Designing a minibinder for a Clostridia phosphoribosyltransferase

The target is a phosphoribosyltransferase from Clostridia bacterium: MFQNRRQAGEKLLPKVGALLNPGEECIILAIPRGGVEVAEPLAAGLQAPLDVIIPRKLGAPNNPELAVGAITPDGTLLWNENLLTRLGLTYEKMQPVVEGALEELGQRTEMYRQARFFPDLQGKTVIVVDDGIATGFTLEAALKSIKKQQPGRVILAVPVGPAATIERYNTMLETVCLYAPEKFYAVGEFYRDFSPTTHEIVISILASHSPDQGSQKDKIM

The starting binder is: MTYEELIEKAKEVLKNFDQEGPLMLVITLLLHGLQNSKDEEFTIKLTPEEYEEAFGEPPPEGADVTMTKEEAQDTLEILLEKMLERYEQ

Backbone model:
């Protein structure tokens, strides 16, 4: 369906733009890694700053593939309370997993941000972008973290996600989705090219669209 | 398939699919029980919807299921195939 993540972002742009008032300024927060490539055309077309929000799944201690929650770098937690209870897990048993996830997130954040500060979201229009929704935990944790920062408006923009999941998000916030099939296995099946986005690509895109663009290097070079 | 092949297949499915659906929750509980129970039998606690999804019939009395590890392996294999078949249709 989509040629690649950039094309998907190009197709999102007019639909997202149609939601904005004339002259409305916005900030784009992409979920790395693939979300950054989808977000780049939006940032360029809307002339908006682009940054990342980095959620991470929290796995059960003995089965890391079993996602029982998610966390963001600011320590915002989201738990699957029903699953925790069913697995006999307590918040106390989960603390080592939480601490490890925060450490890893700190390292990832430092890599991508390279001394830039996270933008002030208060009162702002925030557009949250990913390359698709497969599972809801990381996205919900990111949204919870964003909402705690009291933005004026939050828009979710994704090229693809399961129909039931997209319908659910539409009840919670403004949502733009280009394709919402009933049958959904993985985000990558909707892309002809779904090669892994590299850290270098993420860093390069953020540097091009950061609010702090216009560095001394242009004057020195 | 071997136990190890079954476990790895289950882990791959959990990685790639939404883990919040009824069928996926049963798969999650079976995998957890297989890998963490010290006893030959263990019990998974299900909602009536999850029971119907996994076994194709309403629960007879309560939705909890006690099974041997062999029964859990057989059930898990069936449910993984059911999950993949629904995806292909």
């Amino acid at each position: 369906m989509f040629q690649n993540r950039r094309q998907a972002g190009e197709k999102l742009l007019p639909k997202v733009g149609a939601l904005l008032n004339p002259g409305e300024e916005c900030i784009i927060l992409a979920i790395p890694r693939g979300g950054v490539e989808v977000a780049e055309p939006l940032a360029a077309g809307l002339q908006a700053p682009l940054d990342v929000i980095i959620p991470r799944k929290l796995g059960a201690p003995n089965n890391p593939e079993l996602a029982v929650g998610a966390i963001t770098p600011d320590g915002t937690l989201l738990w699957n309370e029903n699953l925790l209870t069913r697995l006999g897990l307590t918040y106390e048993k989960m603390q080592p997993v939480v601490e490890g996830a925060l450490e890893e997130l700190g390292q990832r954040t430092e890599m991508y941000r390279q001394a830039r500060f996270f933008p002030d979201l208060q009162g702002k229009t925030v557009i949250v972008v990913d390359d698709g929704i497969a599972t809801g935990f990381t996205l919900e944790a990111a949204l919870k973290s964003i909402k705690k920062q009291q933005p004026g408006r939050v828009i979710l923009a994704v090229p693809v996600g399961p129909a039931a999941t997209i319908e659910r998000y539409n009840t919670m916030l403004e949502t733009v989705c280009l394709y919402a099939p009933e049958k959904f296995y993985a985000v990558g099946e909707f892309y002809r090219d779904f090669s892994p986005t590299t850290h270098e690509i993420v860093i390069s895109i953020l540097a091009s669209h950061s609010p702090d663009q216009g560095s001394q290097k242009d004057k020195i070079m | 398939m071997t136990y190890e092949e079954l476990i790895e297949k289950a882990k791959e499915v959990l990685k790639n699919f939404d883990q919040e659906g009824p069928l996926m929750l049963v798969i999650t509980l079976l995998l957890h029980g297989l890998q963490n129970s010290k006893d030959e039998e263990f019990t998974i606690k299900l909602t009536p919807e999850e029971y119907e999804e996994a076994f194709g019939e309403p629960p007879p009395e309560g939705a909890d299921v006690t099974m041997t590890k062999e029964e859990a392996q057989d059930t898990l294999e069936i449910l993984l195939e059911k999950m993949l078949e629904r995806y292909e249709q």

All structures and outcomes here are computed: plausible predictions that no measurement has verified.

The first design makes the substitution H32->W in the binder's second helix. The model cannot place the starting binder reliably, so H32 has no known partners. Predicted affinity increases greatly, and this becomes the baseline. W32 nestles against target A60, N63, L66, L87 and L89 and hydrogen bonds to the L87 backbone. Its broad ring probably anchors the binder in this mostly nonpolar patch.

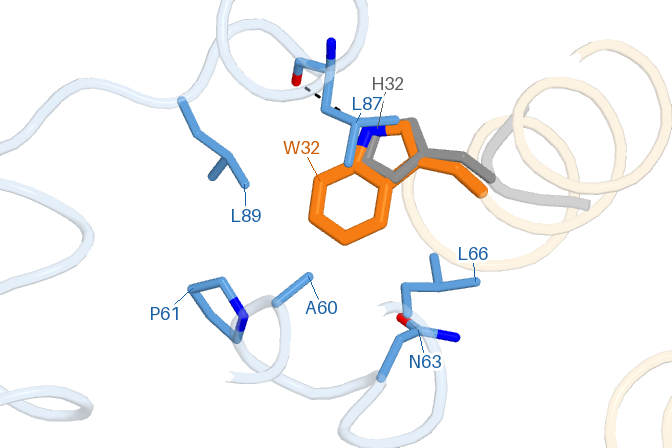
H32->W, with the old side chain gray, the new one orange, and target A60, N63, L66, L87 and L89 among the residues in blue. Throughout, dashed lines are the polar contacts of just the one model drawn; a bond that most other predictions lack is treated as absent in the text.

Next comes Y87->E in the binder's fourth helix, where tyrosine rests against target Y185. Predicted affinity holds steady, and Y87 stays. Glutamate touches the same residue, suggesting that this contact needs no ring.

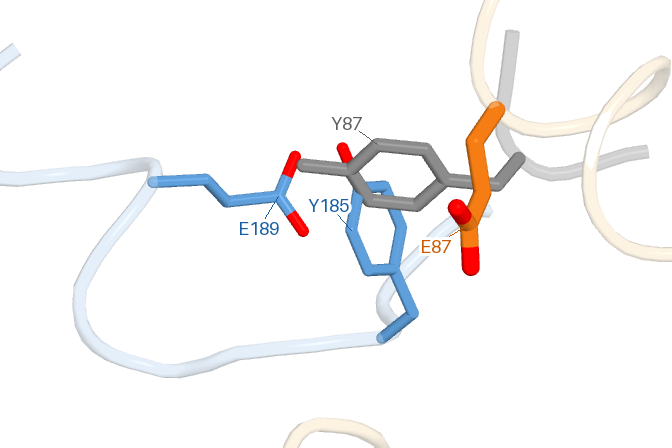
Y87->E beside target Y185 and E189.

N36->Q lengthens a second-helix side chain that hydrogen bonds to target N63. Predicted affinity decreases, so it is dropped. The bond survives, and the binder's K45 backbone gains one to target R86. The contacts don't explain the loss, though the longer amide may fit less comfortably.

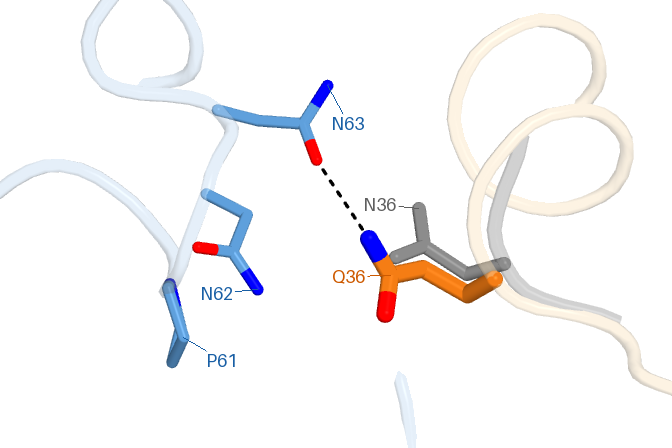
N36->Q near target P61, N62 and N63.

In the same helix, T28->M replaces a threonine lying against target L66. Predicted affinity increases, and M28 joins the baseline. The partner is still L66, but flexible, nonpolar methionine may cover it better than a short, polar threonine.

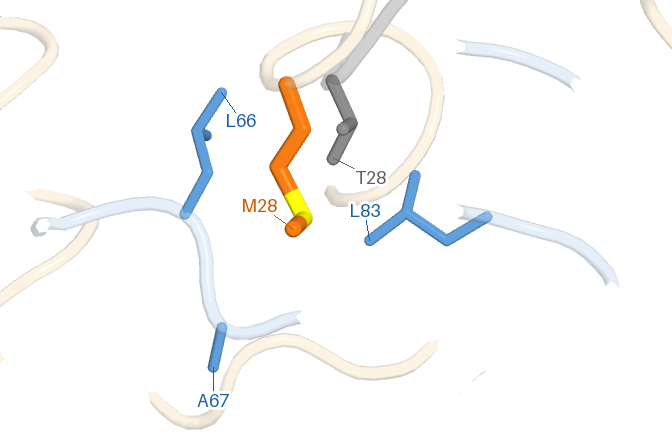
T28->M with target L66, A67 and L83.

N16->L changes a first-helix residue that only grazes target A186. Predicted affinity is essentially unchanged, and the baseline stands. Leucine is just as peripheral, with apparently little surface to bury.

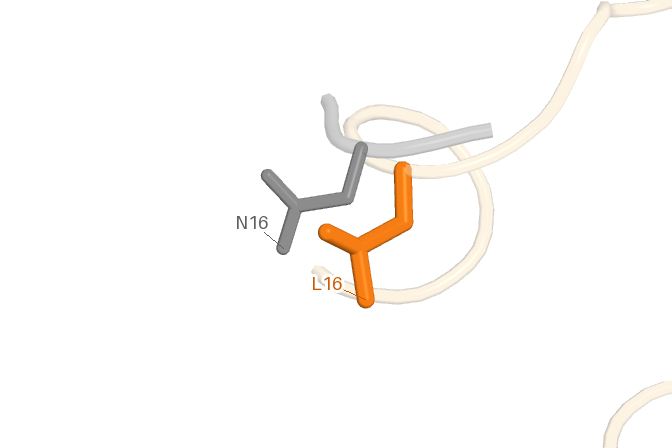
N16->L, with no target residue close enough to show.

On the binder's first strand, K45->M replaces a lysine that brushes target R86. The design comes out level in predicted affinity and is set aside. Methionine sits more closely against R86, to no evident benefit.

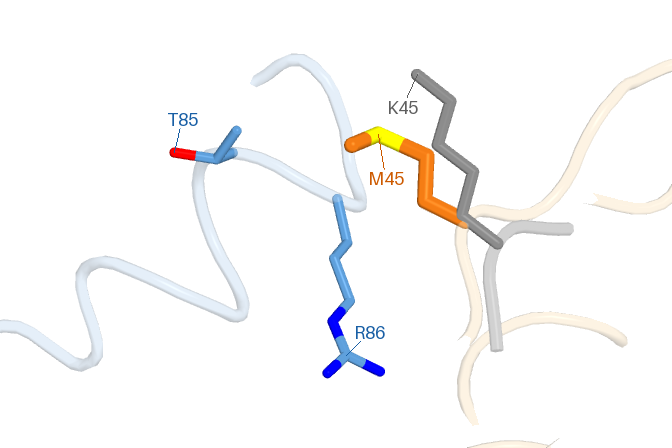
K45->M beside target T85 and R86.

Q35->W puts a ring where a second-helix glutamine hydrogen bonds to target N63. Predicted affinity decreases sharply, so Q35 stays. Tryptophan presses against target N63 and L66 without that bond. Binder L31 loses touch with target E65, while binder K11 gains a salt bridge to it. The added contacts seem a poor trade for a well-placed amide.

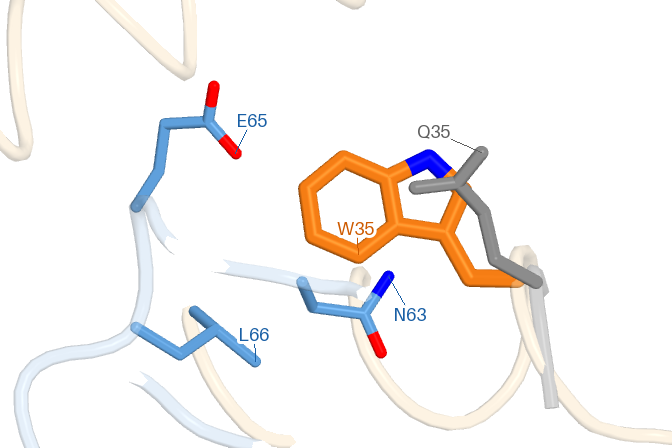
Q35->W with target N63, E65 and L66.

The next design combines Q19->Y, L25->F and Q35->L. From a binder loop, Q19 hydrogen bonds to the backbone of target E65 and A67; in the second helix, L25 skims target R86 and Q35 bonds to N63. There is a large decrease in predicted affinity, and none is kept. Y19 lies against target P162, F184 and Y185, while F25 and L35 make only glancing contacts. Losing the glutamines' bonds is a likely cause, though the blame cannot be divided.

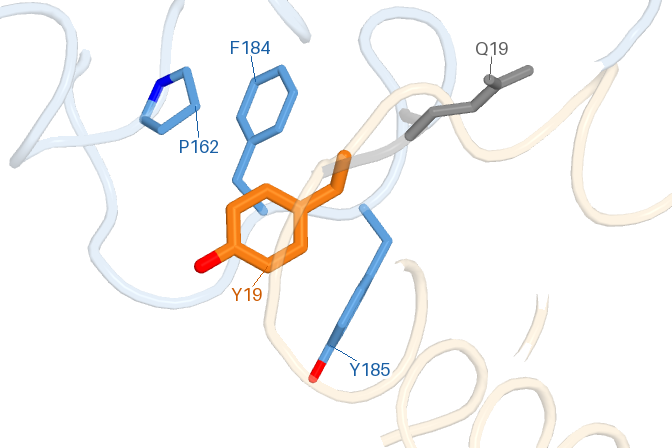
Q19->Y near target P162, F184 and Y185, with the old binder overlaid on the new pose.

N16->L and K45->M, at residues that graze target A186 and R86, return alongside L31->Y, at a second-helix leucine touching target E65. Predicted affinity stays about the same, as does the baseline. Y31 contacts target N63, E65 and L66 and hydrogen bonds to E65. Since the other two were neutral alone, tyrosine appears tolerated here without being useful.

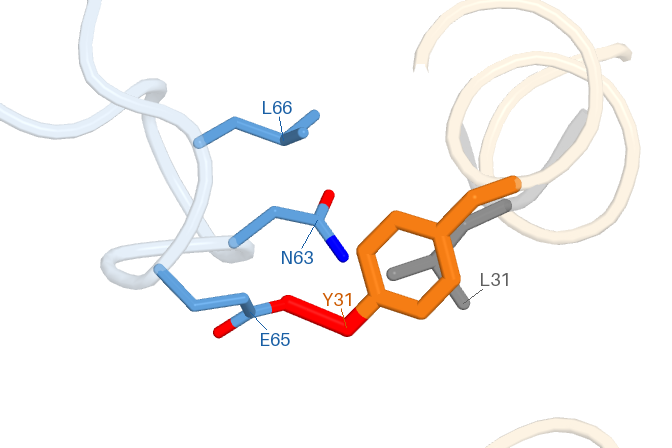
L31->Y with target N63, E65 and L66.

Another design makes L14->N, M28->L and Q35->N. First-helix L14 rests on target E65, M28 on L66, and Q35 bonds to N63. Predicted affinity decreases, and the set is discarded. N14 hardly reaches E65, L28 touches E65 and L66, and N35 bonds to N63 and the N62 backbone. The binder shifts, losing contacts through Q19, L29 and L31, which may outweigh the new ones. No single substitution can be blamed.

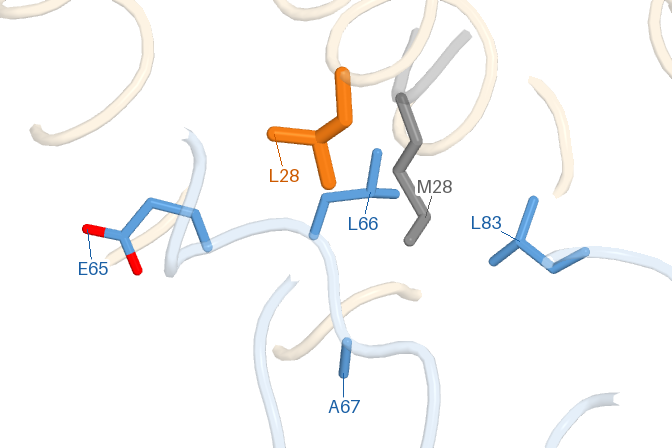
M28->L among target E65, L66, A67 and L83.

L14->K places a positive charge where leucine meets target E65. Predicted affinity decreases steeply, and L14 is retained. Despite the prospect of a salt bridge, the model no longer finds a reliable pose. Leucine may be needed as nonpolar support, either for the interface or for the binder's own fold.

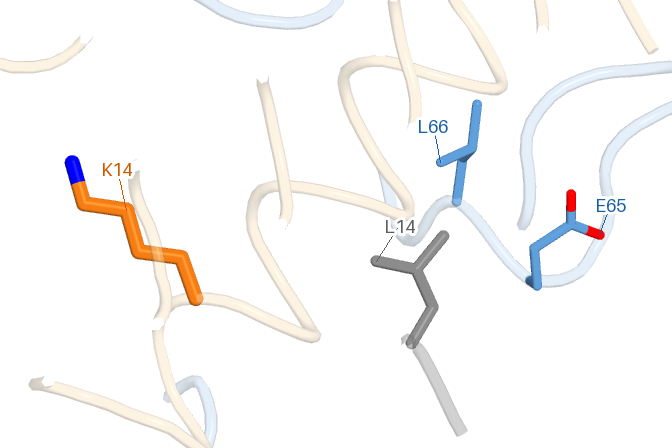
L14->K near target E65 and L66, with the variant overlaid on the earlier pose.

Q35->V, N36->H and Y87->F come together. Q35 and N36 both bond to target N63, while Y87 lightly touches target Y185, A186 and E189. A large decrease in predicted affinity leaves the baseline in place. V35 has no lasting target contact, H36 keeps a bond to N63, and F87 leans on E189. Disturbing both amides is a plausible cause, though untested apart from Y87->F.

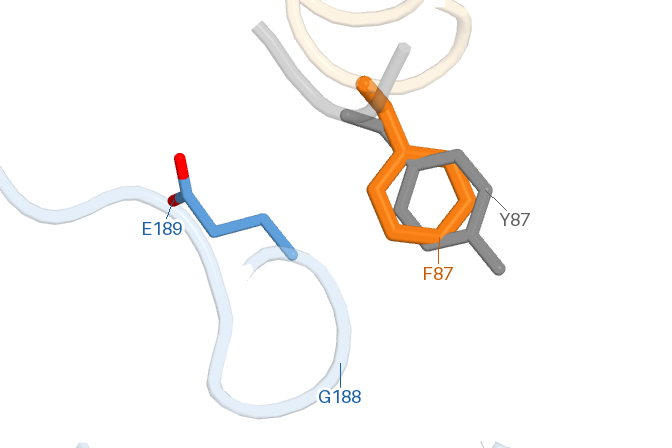
Y87->F beside target G188 and E189, with the old binder overlaid on the new pose.

The following design carries N16->Q, D18->N and L25->I. N16 and L25 brush target A186 and R86, while D18, in the binder loop, touches target A134 and forms a backbone-to-backbone hydrogen bond with Y185. Predicted affinity increases, and all three enter the baseline. Q16 and I25 remain marginal. N18 keeps the aspartate's contacts, adds target F184 and bonds to the T135 backbone, while binder M83 and Y87 settle against target Y185. N18 looks the likeliest contributor, but this design alone cannot show it.

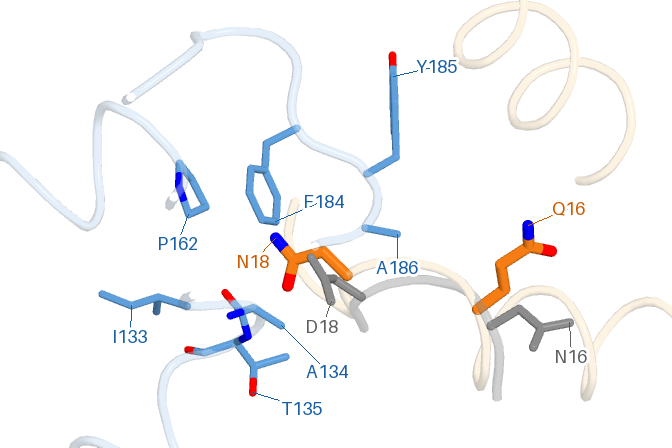
D18->N and N16->Q near target A134, T135, F184, Y185 and A186.

N36->S shortens the side chain that bonds to target N63. Predicted affinity decreases, so asparagine remains. Serine makes no steady target contact and is probably too short to reach.

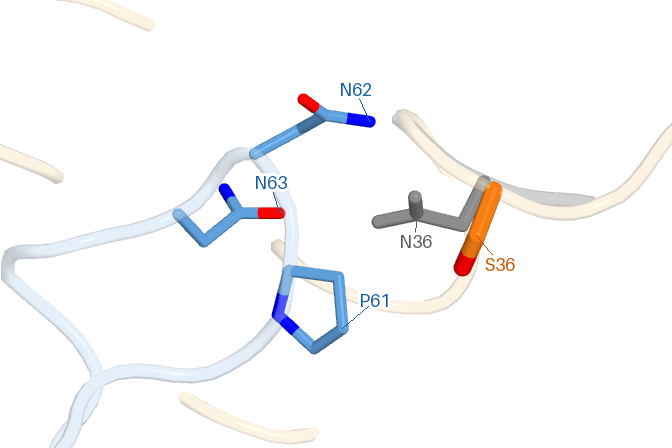
N36->S near target P61, N62 and N63.

N18->D restores aspartate where asparagine touches target A134 and F184 and bonds to the T135 and Y185 backbones. The result is a decrease in predicted affinity, and N18 stays. Aspartate retains only A134, and binder F17 and Y87 lose contact with target Y185. This reversal supports crediting N18 with at least part of the earlier gain. Its neutral amide can donate hydrogen bonds and is probably easier to bury than a carboxylate.

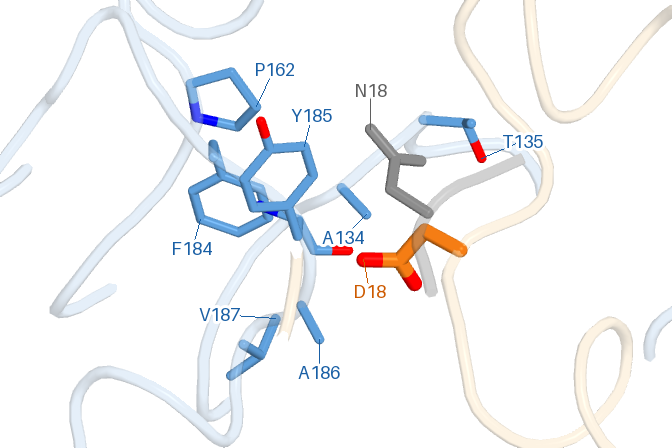
N18->D with target A134, T135, F184 and Y185.

Q19->S, E50->P and Q89->L are made together. Q19 bonds to the target's E65 and A67 backbone, third-helix E50 forms a salt bridge with target R86, and the binder's terminal Q89 grazes target K183. Predicted affinity decreases greatly, and all are rejected. The binder adopts a different pose, with P50 against target Y185 and neither S19 nor L89 in lasting contact. Lost polar bonds or a proline-distorted helix could each be responsible.

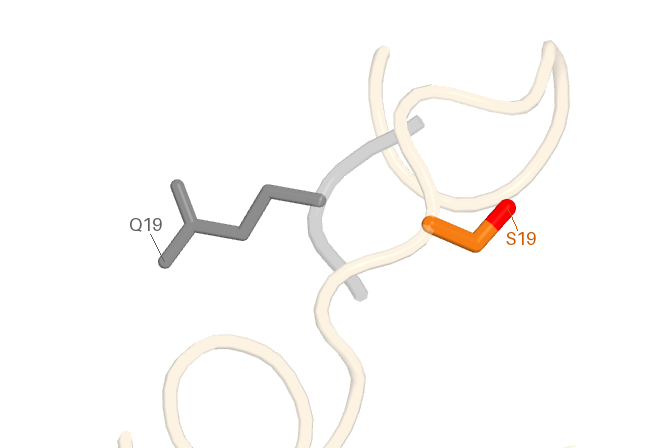
Q19->S, with the old binder overlaid on the new pose and no target residue close enough to show.

N36->Y swaps the asparagine bonded to target N63 for an aromatic residue. Predicted affinity shows a large decrease, and N36 is kept. Tyrosine bonds to both N63 and the target's P61 backbone, but binder W32 loses its contact with N63. The bulk may unsettle that anchor. With glutamine and serine also falling short, this position seems to need asparagine's particular size and geometry.

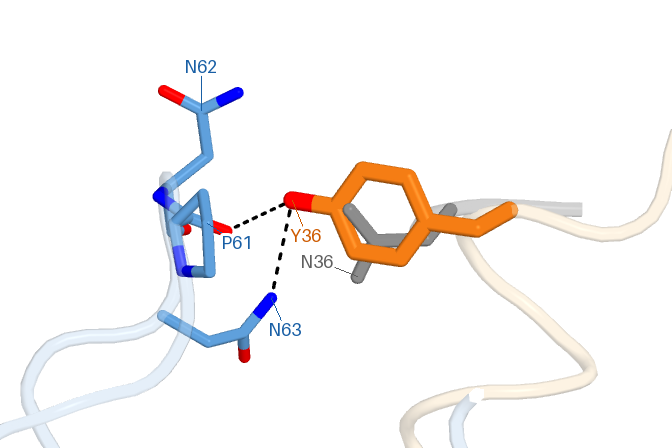
N36->Y near target P61, N62 and N63.

The best design overall carries N16->Q, D18->N, L25->I, T28->M and H32->W. It has a confidently modelled interface and far higher predicted affinity than the start.

Its sequence is: MTYEELIEKAKEVLKQFNQEGPLMIVIMLLLWGLQNSKDEEFTIKLTPEEYEEAFGEPPPEGADVTMTKEEAQDTLEILLEKMLERYEQ

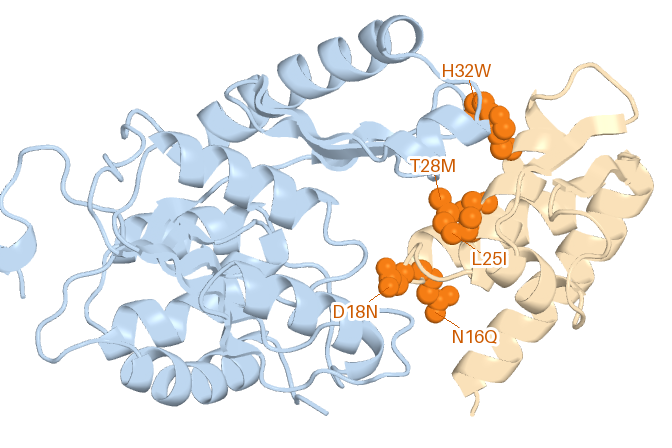
The final complex, with the target pale blue, the binder pale orange and side chains that differ from the start as orange spheres.

For this target, the predictions favor a large aromatic anchor at binder position 32, against the patch around target L66, L87 and L89. They also favor methionine at 28 over target L66 and leucine at 14 beside target E65. Around these they prefer neutral amides: N18 for the target's T135 and Y185 backbones, and Q35 and N36 for target N63. Binder Q19, bonded to the target's E65 and A67 backbone, and E50, paired with target R86, look worth keeping, though neither was changed alone.

Binder positions 16, 31, 45 and 87 appear more forgiving. The predictions argue against lysine at 14, aspartate at 18, bulky rings at 35 or 36, and lengthening or shortening N36, even where a substitution adds contacts.